A nanobody against the head-to-tail stopper

The starting design was a 117-residue nanobody whose three binding loops lay over a helix of its target, the head-to-tail stopper. All structures and binding outcomes described here were predictions, with no experimental measurements behind them. Residues are numbered sequentially along each chain.

Target: MQVRKRPVVVEARQTGVDYDIDCEILAWSGGKLRHPDETEPNELFVIPTLEGQMVVSSGDWVIQGVKGEFYPCKPDIFAESYEEVTV

Starting design: QWQLVESGGGLVQAGGSLRLSCTASGFTVSDYATGWYRQTAGNEREWVAFITRSGKTFYADSVKGRFTISRDNAKNTVYLQMNSLKPEDTAVYYCAAIHYETFDQSWGQGTPVTVSS

Folding the sequences together gives this model.
């Protein structure tokens, strides 16, 4: 059986571009800061998901799904999987 | 050198109020996003409240409507006004500022808050 996934429009924001944007993504996503001893240099924060806490690394996208859930997406995967809605 | 000093913790009865203070030295507090976290024994630190450089405020669901974060730039201080306190709010409260390039935090030593039933 071949199937086509139904298209949806979601909100996505990229980290690692600007400090103020990163702080707003942290707040918007309900993300949690971690102690510096628990992090690697490029790791910004974690997002609680149904599968556990997921790390957001600098450059990752954060996506709000259609049910309001938040999850990170690697920039190369994002580029393959999503397109901007301009009009 | 960045320093954060928390104060204002103590013992309070349920339904009571406390105001925590976090005074920064070595940097201007309004140049960084700043937040309050809390930790109970045997648990990880839990995010409580957050204020951005522009002054936008955000709260954990468990404290919305009861806690208010604010900033006094003249005193280089961030406050957490805690109202309608519950025994489950008992914790050590930490102030943290978010660094630019590493997104790391500078943390204070913490101020203990005990809410008696």
């Amino acid at each position: 059986m071949q199937v086509r996934k139904r298209p949806v429009v979601v909100e996505a924001r990229q980290t690692g571009v600007d400090y103020d944007i990163d702080c707003e993504i942290l707040a918007w996503s309900g993300g949690k800061l971690r102690h510096p001893d628990e992090t690697e240099p490029n790791e910004l924060f974690v997002i609680p998901t149904l599968e556990g806490q997921m790390v957001v690394s600098s450059g990752d996208w954060v996506i709000q799904g259609v049910k309001g859930e938040f999850y990170p997406c690697k920039p190369d995967i994002f580029a393959e999987s999503y397109e901007e809605v301009t009009v | 050198q960045w320093q954060l000093v928390e104060s204002g913790g103590g013992l309070v009865q349920a339904g009571g109020s406390l105001r925590l203070s976090c005074t920064a030295s070595g940097f201007t507090v309004s140049d960084y996003a700043t937040g309050w976290y809390r930790q109970t024994a045997g648990n990880e630190r839990e995010w409580v409240a957050f204020i951005t450089r522009s002054g936008k405020t955000f709260y954990a669901d468990s404290v919305k409507g009861r806690f208010t974060i604010s900033r006094d730039n003249a005193k280089n201080t961030v406050y957490l006004q805690m109202n309608s306190l519950k025994p489950e709010d008992t914790a050590v409260y930490y102030c943290a500022a978010i660094h630019y390039e590493t997104f790391d935090q500078s943390w204070g030593q913490g101020t203990p808050v005990t809410v008696s039933s």

Ala33 in the binder's CDR1 and Ile98 in CDR3 made backbone hydrogen bonds to target Tyr19, against which binder Tyr100 also rested. Phe103 of CDR3 reached between the helix and a neighbouring strand. From CDR2, Arg53 and Lys56 formed salt bridges with target Asp20 and Glu24, respectively. Each variant was made from the best design so far, called the template.

The first variant changed Phe103 to Trp. The phenylalanine had touched target Tyr19, Asp22, Cys23, Leu26, Leu33, Leu44 and Phe45. Our model estimated that binding was essentially unchanged, and the template stood. The indole hydrogen-bonded to the backbone of target Leu44 but gave up Leu26, Leu33 and Phe45, plausibly an even trade.

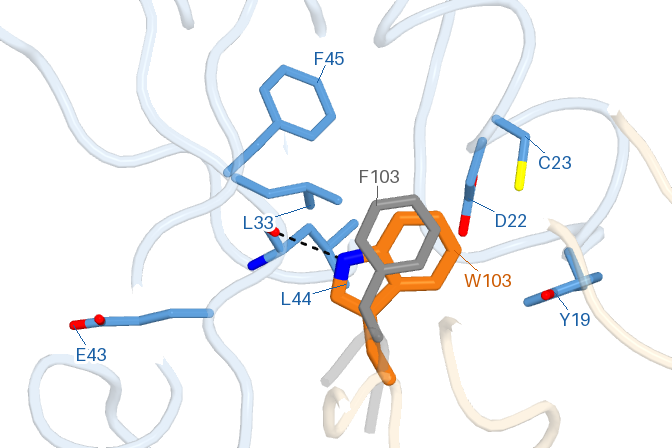
Phe103 to Trp, with the old side chain gray, the new one orange, and target residues including Tyr19, Cys23 and Leu44 blue. The close-ups each come from a single predicted structure, whose polar contacts are dashed; only those that persist from model to model count as bonds in the text.

Ile98 to Arg replaced a side chain that lay against target Tyr19 and Leu33. Following this edit, the binder was predicted to bind more weakly, and isoleucine was kept. The model could not place the variant reliably, although a charge would be expected to suit those hydrophobic neighbours poorly.

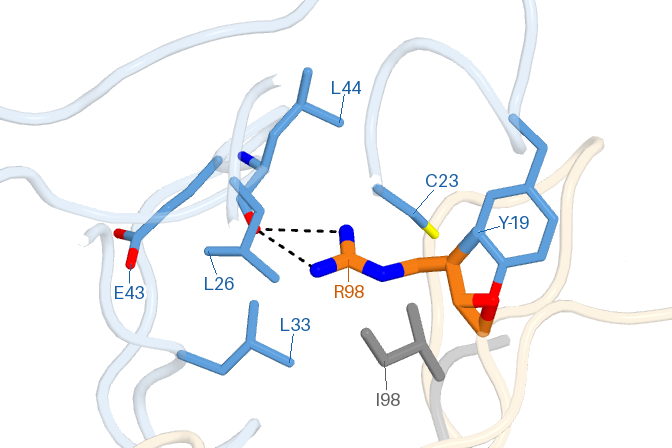
Ile98 to Arg, with target Tyr19, Cys23, Leu26 and Leu33.

Thr52 to Leu altered a CDR2 residue that had no persistent contact with the target. The target was expected to be bound better than by the template, and this variant took its place. Leucine reached Cys23 and Glu24 on the target helix. The added nonpolar surface probably outweighed the contacts lost by binder Phe50 and Phe103, with target Cys23 and Leu26 respectively.

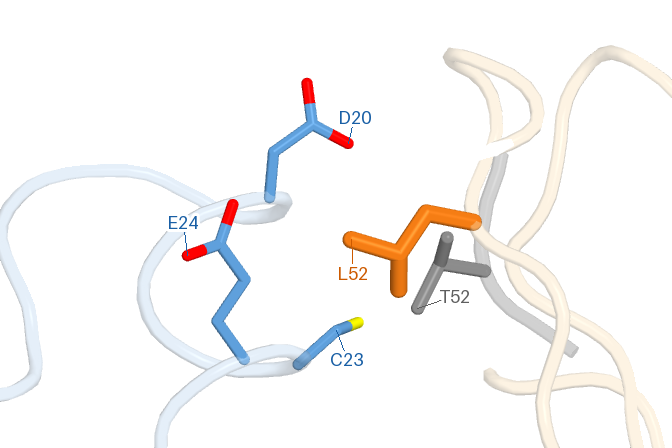
Thr52 to Leu, with target Asp20, Cys23 and Glu24.

Gln105 to Pro changed a CDR3 residue that touched target Leu33 and hydrogen-bonded to the backbone of Arg34. In silico, affinity improved over the template, and the edit was carried forward. Proline kept the Leu33 contact without the hydrogen bond, suggesting that a compact fit mattered more here.

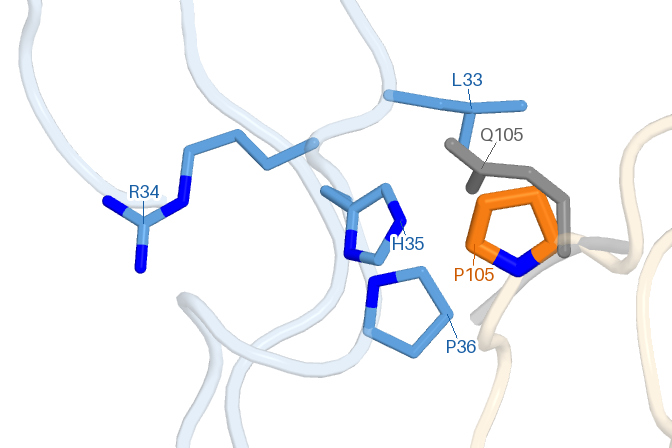
Gln105 to Pro, with target Leu33, Arg34, His35 and Pro36.

Pro105 to Ile exchanged that ring, resting on target Leu33, for a branched chain. According to the prediction, the binder became worse at holding the target, so proline stayed. Isoleucine still met Leu33, but binder Phe103 parted from target Tyr19, perhaps because the extra bulk shifted the loop.

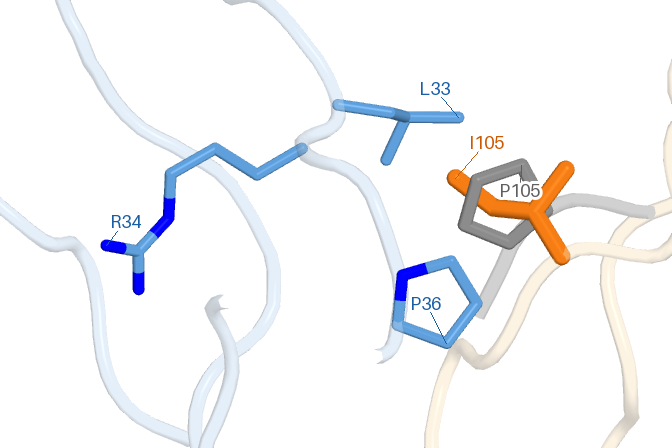
Pro105 to Ile, with target Leu33, Arg34 and Pro36.

Phe103 to Asp put a carboxylate in place of the ring lying among target Tyr19, Asp22, Cys23, Leu26, Leu33 and Leu44. The modelled complex suggested looser binding, and the edit was dropped. Aspartate found no lasting partner, while binder Ile98 lost its packing against target Tyr19, and Pro105 against Leu33. A short acid presumably could not fill this largely hydrophobic site.

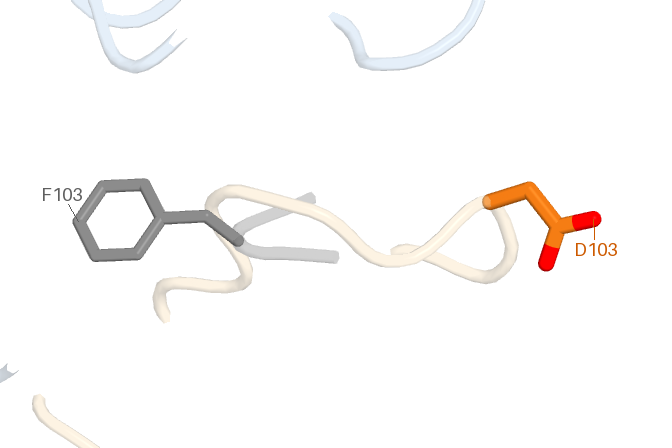
Phe103 to Asp, with the old binder superimposed on the new pose.

Arg53 to Tyr replaced the CDR2 residue that paired with target Asp20 and leaned on Tyr19. Our model estimated that the edit diminished binding, and arginine remained. Tyrosine touched only Asp20, so the missing salt bridge was the likely cost.

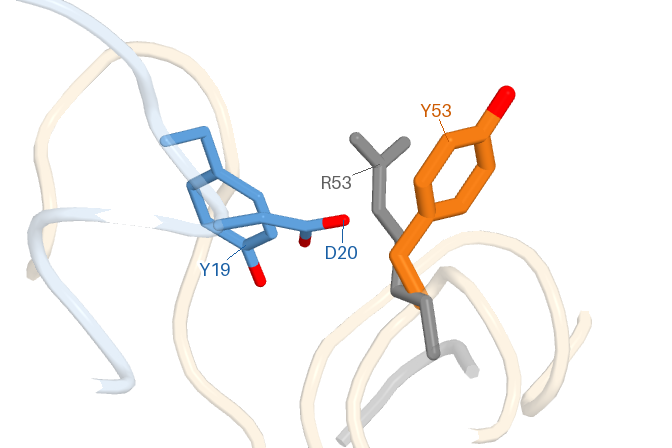
Arg53 to Tyr, with target Tyr19 and Asp20.

Pro105 to Leu returned to the position beside target Leu33. The binder was computed to bind more weakly, leaving the template in place. Leucine preserved that contact, but binder Tyr37, Glu44 and Phe50 lost theirs with target Leu33, Gln53 and Leu26, respectively. The larger side chain may have changed how the nanobody sat.

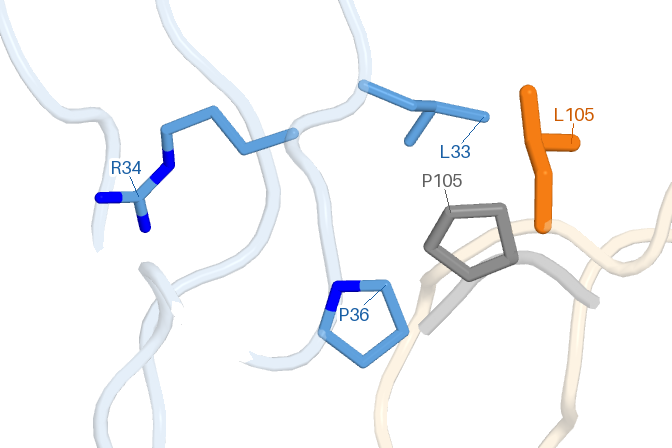
Pro105 to Leu, with target Leu33, Arg34 and Pro36.

Pro105 to Ala left a methyl group where the ring had met target Leu33. The target was expected to be bound about as well as by the template, which was retained. Alanine only grazed Leu33 and Pro36, while binder Phe103 regained target Phe45. Small size thus seemed more important than proline's rigidity.

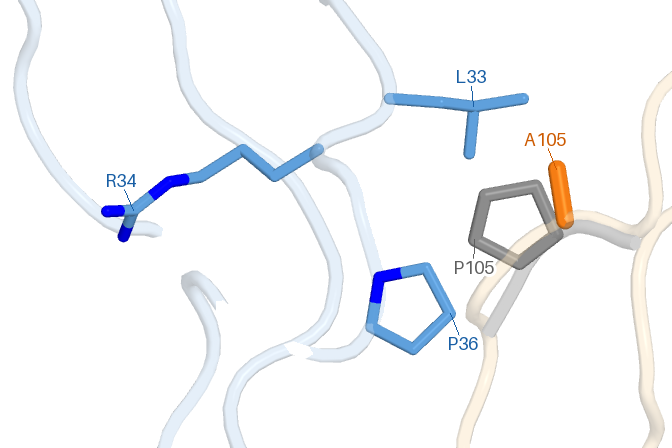
Pro105 to Ala, with target Leu33, Arg34 and Pro36.

Asp104 to Glu lengthened a CDR3 acid that rested on target Pro36. In silico, affinity was on par with the template, and the edit was not kept. Glutamate exchanged that contact for a hydrogen bond to target Thr39, apparently of similar worth.

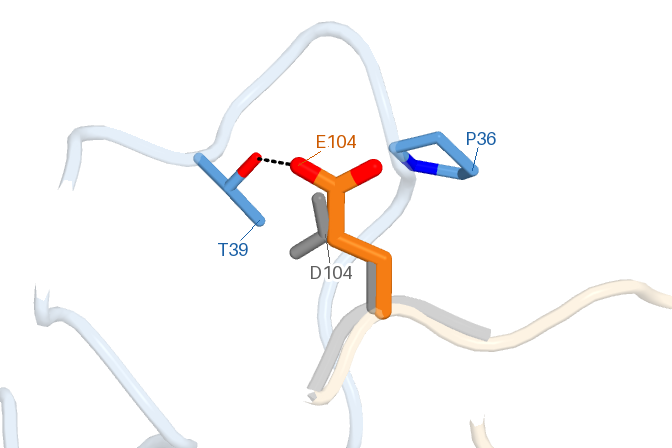
Asp104 to Glu, with target Pro36 and Thr39.

Ile98 to Lys revisited the residue lying against target Tyr19 and Leu33. According to the prediction, the binder became far worse at holding the target, and the variant was set aside. No dependable pose emerged. As with arginine, the cost of burying a charge was a plausible cause.

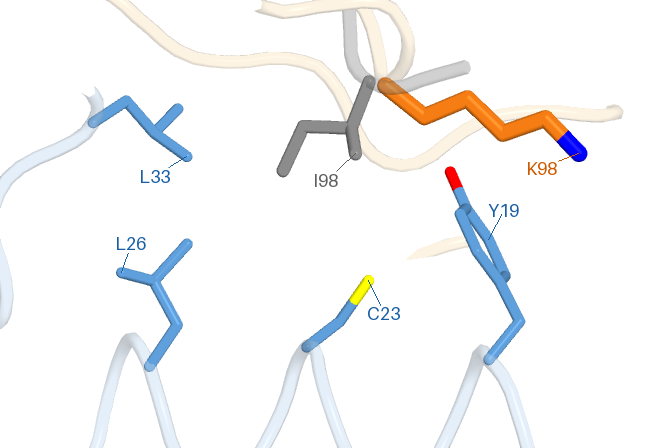
Ile98 to Lys, superimposed on the earlier design's pose, with target Tyr19, Cys23, Leu26 and Leu33.

Ala33 to Met enlarged the CDR1 residue touching target Tyr19 and Cys23. The modelled complex suggested little change in binding, so alanine stayed. Methionine kept the backbone hydrogen bond and the Cys23 contact but packed against Leu26 instead of Tyr19. The site appeared to accept the length without rewarding it.

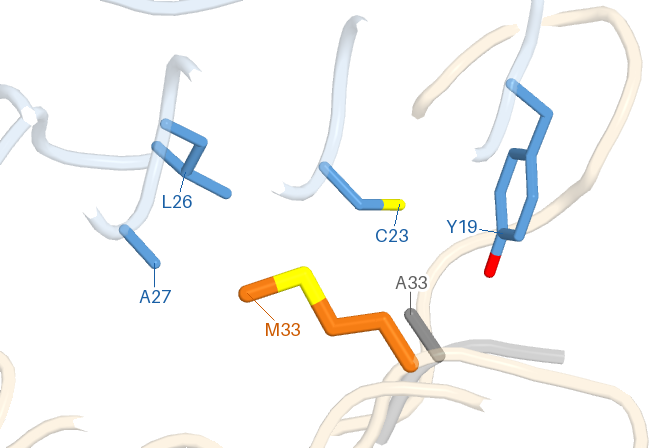
Ala33 to Met, with target Tyr19, Cys23, Leu26 and Ala27.

Asp104 to Thr put a neutral, branched residue where the acid met target Pro36. Our model estimated that the edit greatly boosted binding, and the variant became the template. Threonine still lay on Pro36. In CDR2, Leu52 reached target Asp20, and Arg53 added a salt bridge to Asp18 and a backbone hydrogen bond to Asp20, although binder Tyr37 and Glu44 lost contacts. Removing a negative charge, which glutamate had preserved, may have let the nanobody settle better on this acidic surface.

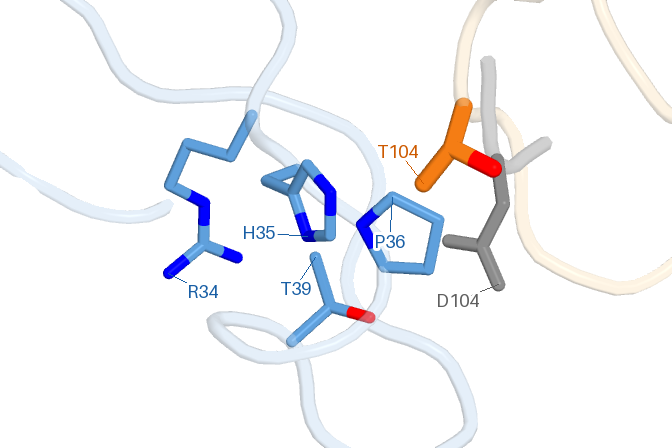
Asp104 to Thr, with target Arg34, His35, Pro36 and Thr39.

Lys56 to His changed the salt-bridge partner of target Glu24. Following this edit, the binder was predicted to bind about as strongly as before, and lysine was retained. Histidine merely brushed Glu24, implying that the bridge had contributed little.

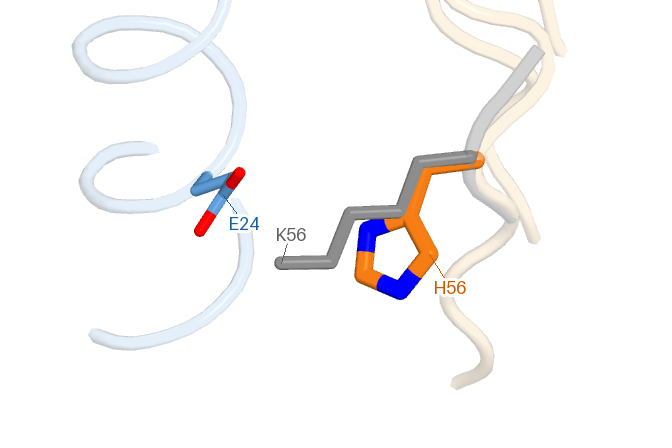
Lys56 to His, with target Glu24.

Phe58 to His altered a CDR2 ring that by now lay against target Glu24. The target was expected to be bound better than by the template, and the edit was adopted. Histidine kept the packing and added a hydrogen bond to Glu24, its polar ring probably making a better neighbour for a carboxylate.

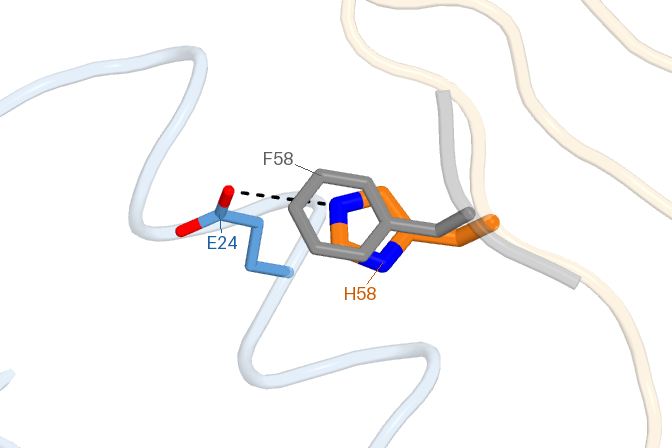
Phe58 to His, with target Glu24.

Pro105 to Lys introduced a long, charged chain at the contact with target Leu33. In silico, affinity declined sharply, and the template stood. Lysine left Leu33 and scarcely reached Pro36, and the bridge from binder Arg53 to target Asp18 was among the other losses. Length and charge together probably disturbed the seating of the whole binder.

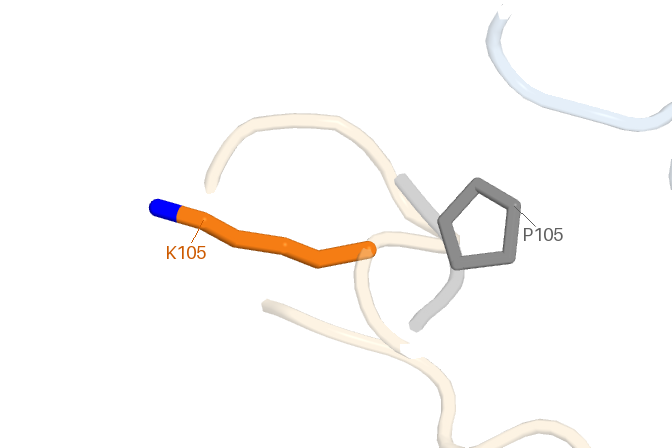
Pro105 to Lys, with the old binder superimposed on the new pose.

Leu52 to Phe placed an aromatic ring where leucine touched target Asp20 and Glu24. According to the prediction, this made the binder far worse at holding the target, so leucine stayed. The ring met Cys23 and Glu24, while neighbouring binder Arg53 lost its bridge to Asp18 and its backbone hydrogen bond to Asp20. The bulkier residue may have wedged CDR2 away from the helix.

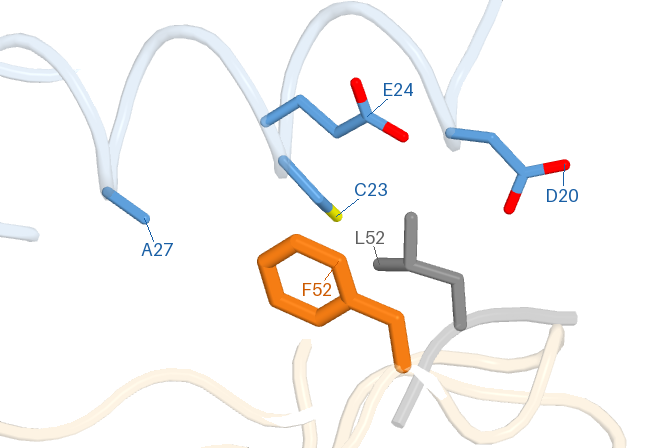
Leu52 to Phe, with target Asp20, Cys23, Glu24 and Ala27.

Ile98 to Met substituted an unbranched hydrophobic chain at the contact with target Tyr19 and Leu33. The modelled complex suggested looser binding, and isoleucine was kept. Methionine had the same partners, and binder Phe50 even gained target Cys23, so the contacts did not explain the decline.

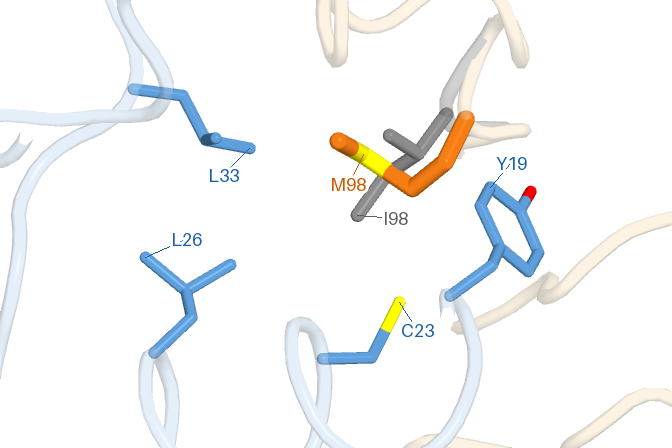
Ile98 to Met, with target Tyr19, Cys23, Leu26 and Leu33.

The best design combined Thr52 to Leu, Phe58 to His, Asp104 to Thr and Gln105 to Pro. It was predicted to bind far better than the starting design, through a confidently modelled interface.

Final design: QWQLVESGGGLVQAGGSLRLSCTASGFTVSDYATGWYRQTAGNEREWVAFILRSGKTHYADSVKGRFTISRDNAKNTVYLQMNSLKPEDTAVYYCAAIHYETFTPSWGQGTPVTVSS

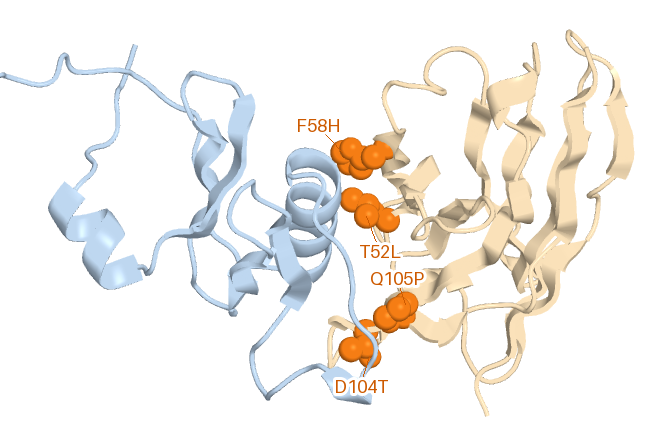
The final complex, with the target pale blue, the binder pale orange and side chains differing from the start as orange spheres.

Overall, the predictions favoured a hydrophobic CDR3 over target Tyr19, Cys23 and Leu33. This meant isoleucine at binder position 98, where even methionine fell short, and an aromatic ring at 103, followed by neutral threonine at 104 and compact proline or alanine at 105. Facing target Asp18, Asp20 and Glu24, they favoured a CDR2 with medium-sized leucine at 52, salt-bridging arginine at 53 and hydrogen-bonding histidine at 58. Binder positions 33 and 56 each tolerated the one substitution tried. The predictions weighed against a positive charge at 98, an acid at 103 or 104, a large side chain at 105, and aromatic replacements at 52 or 53.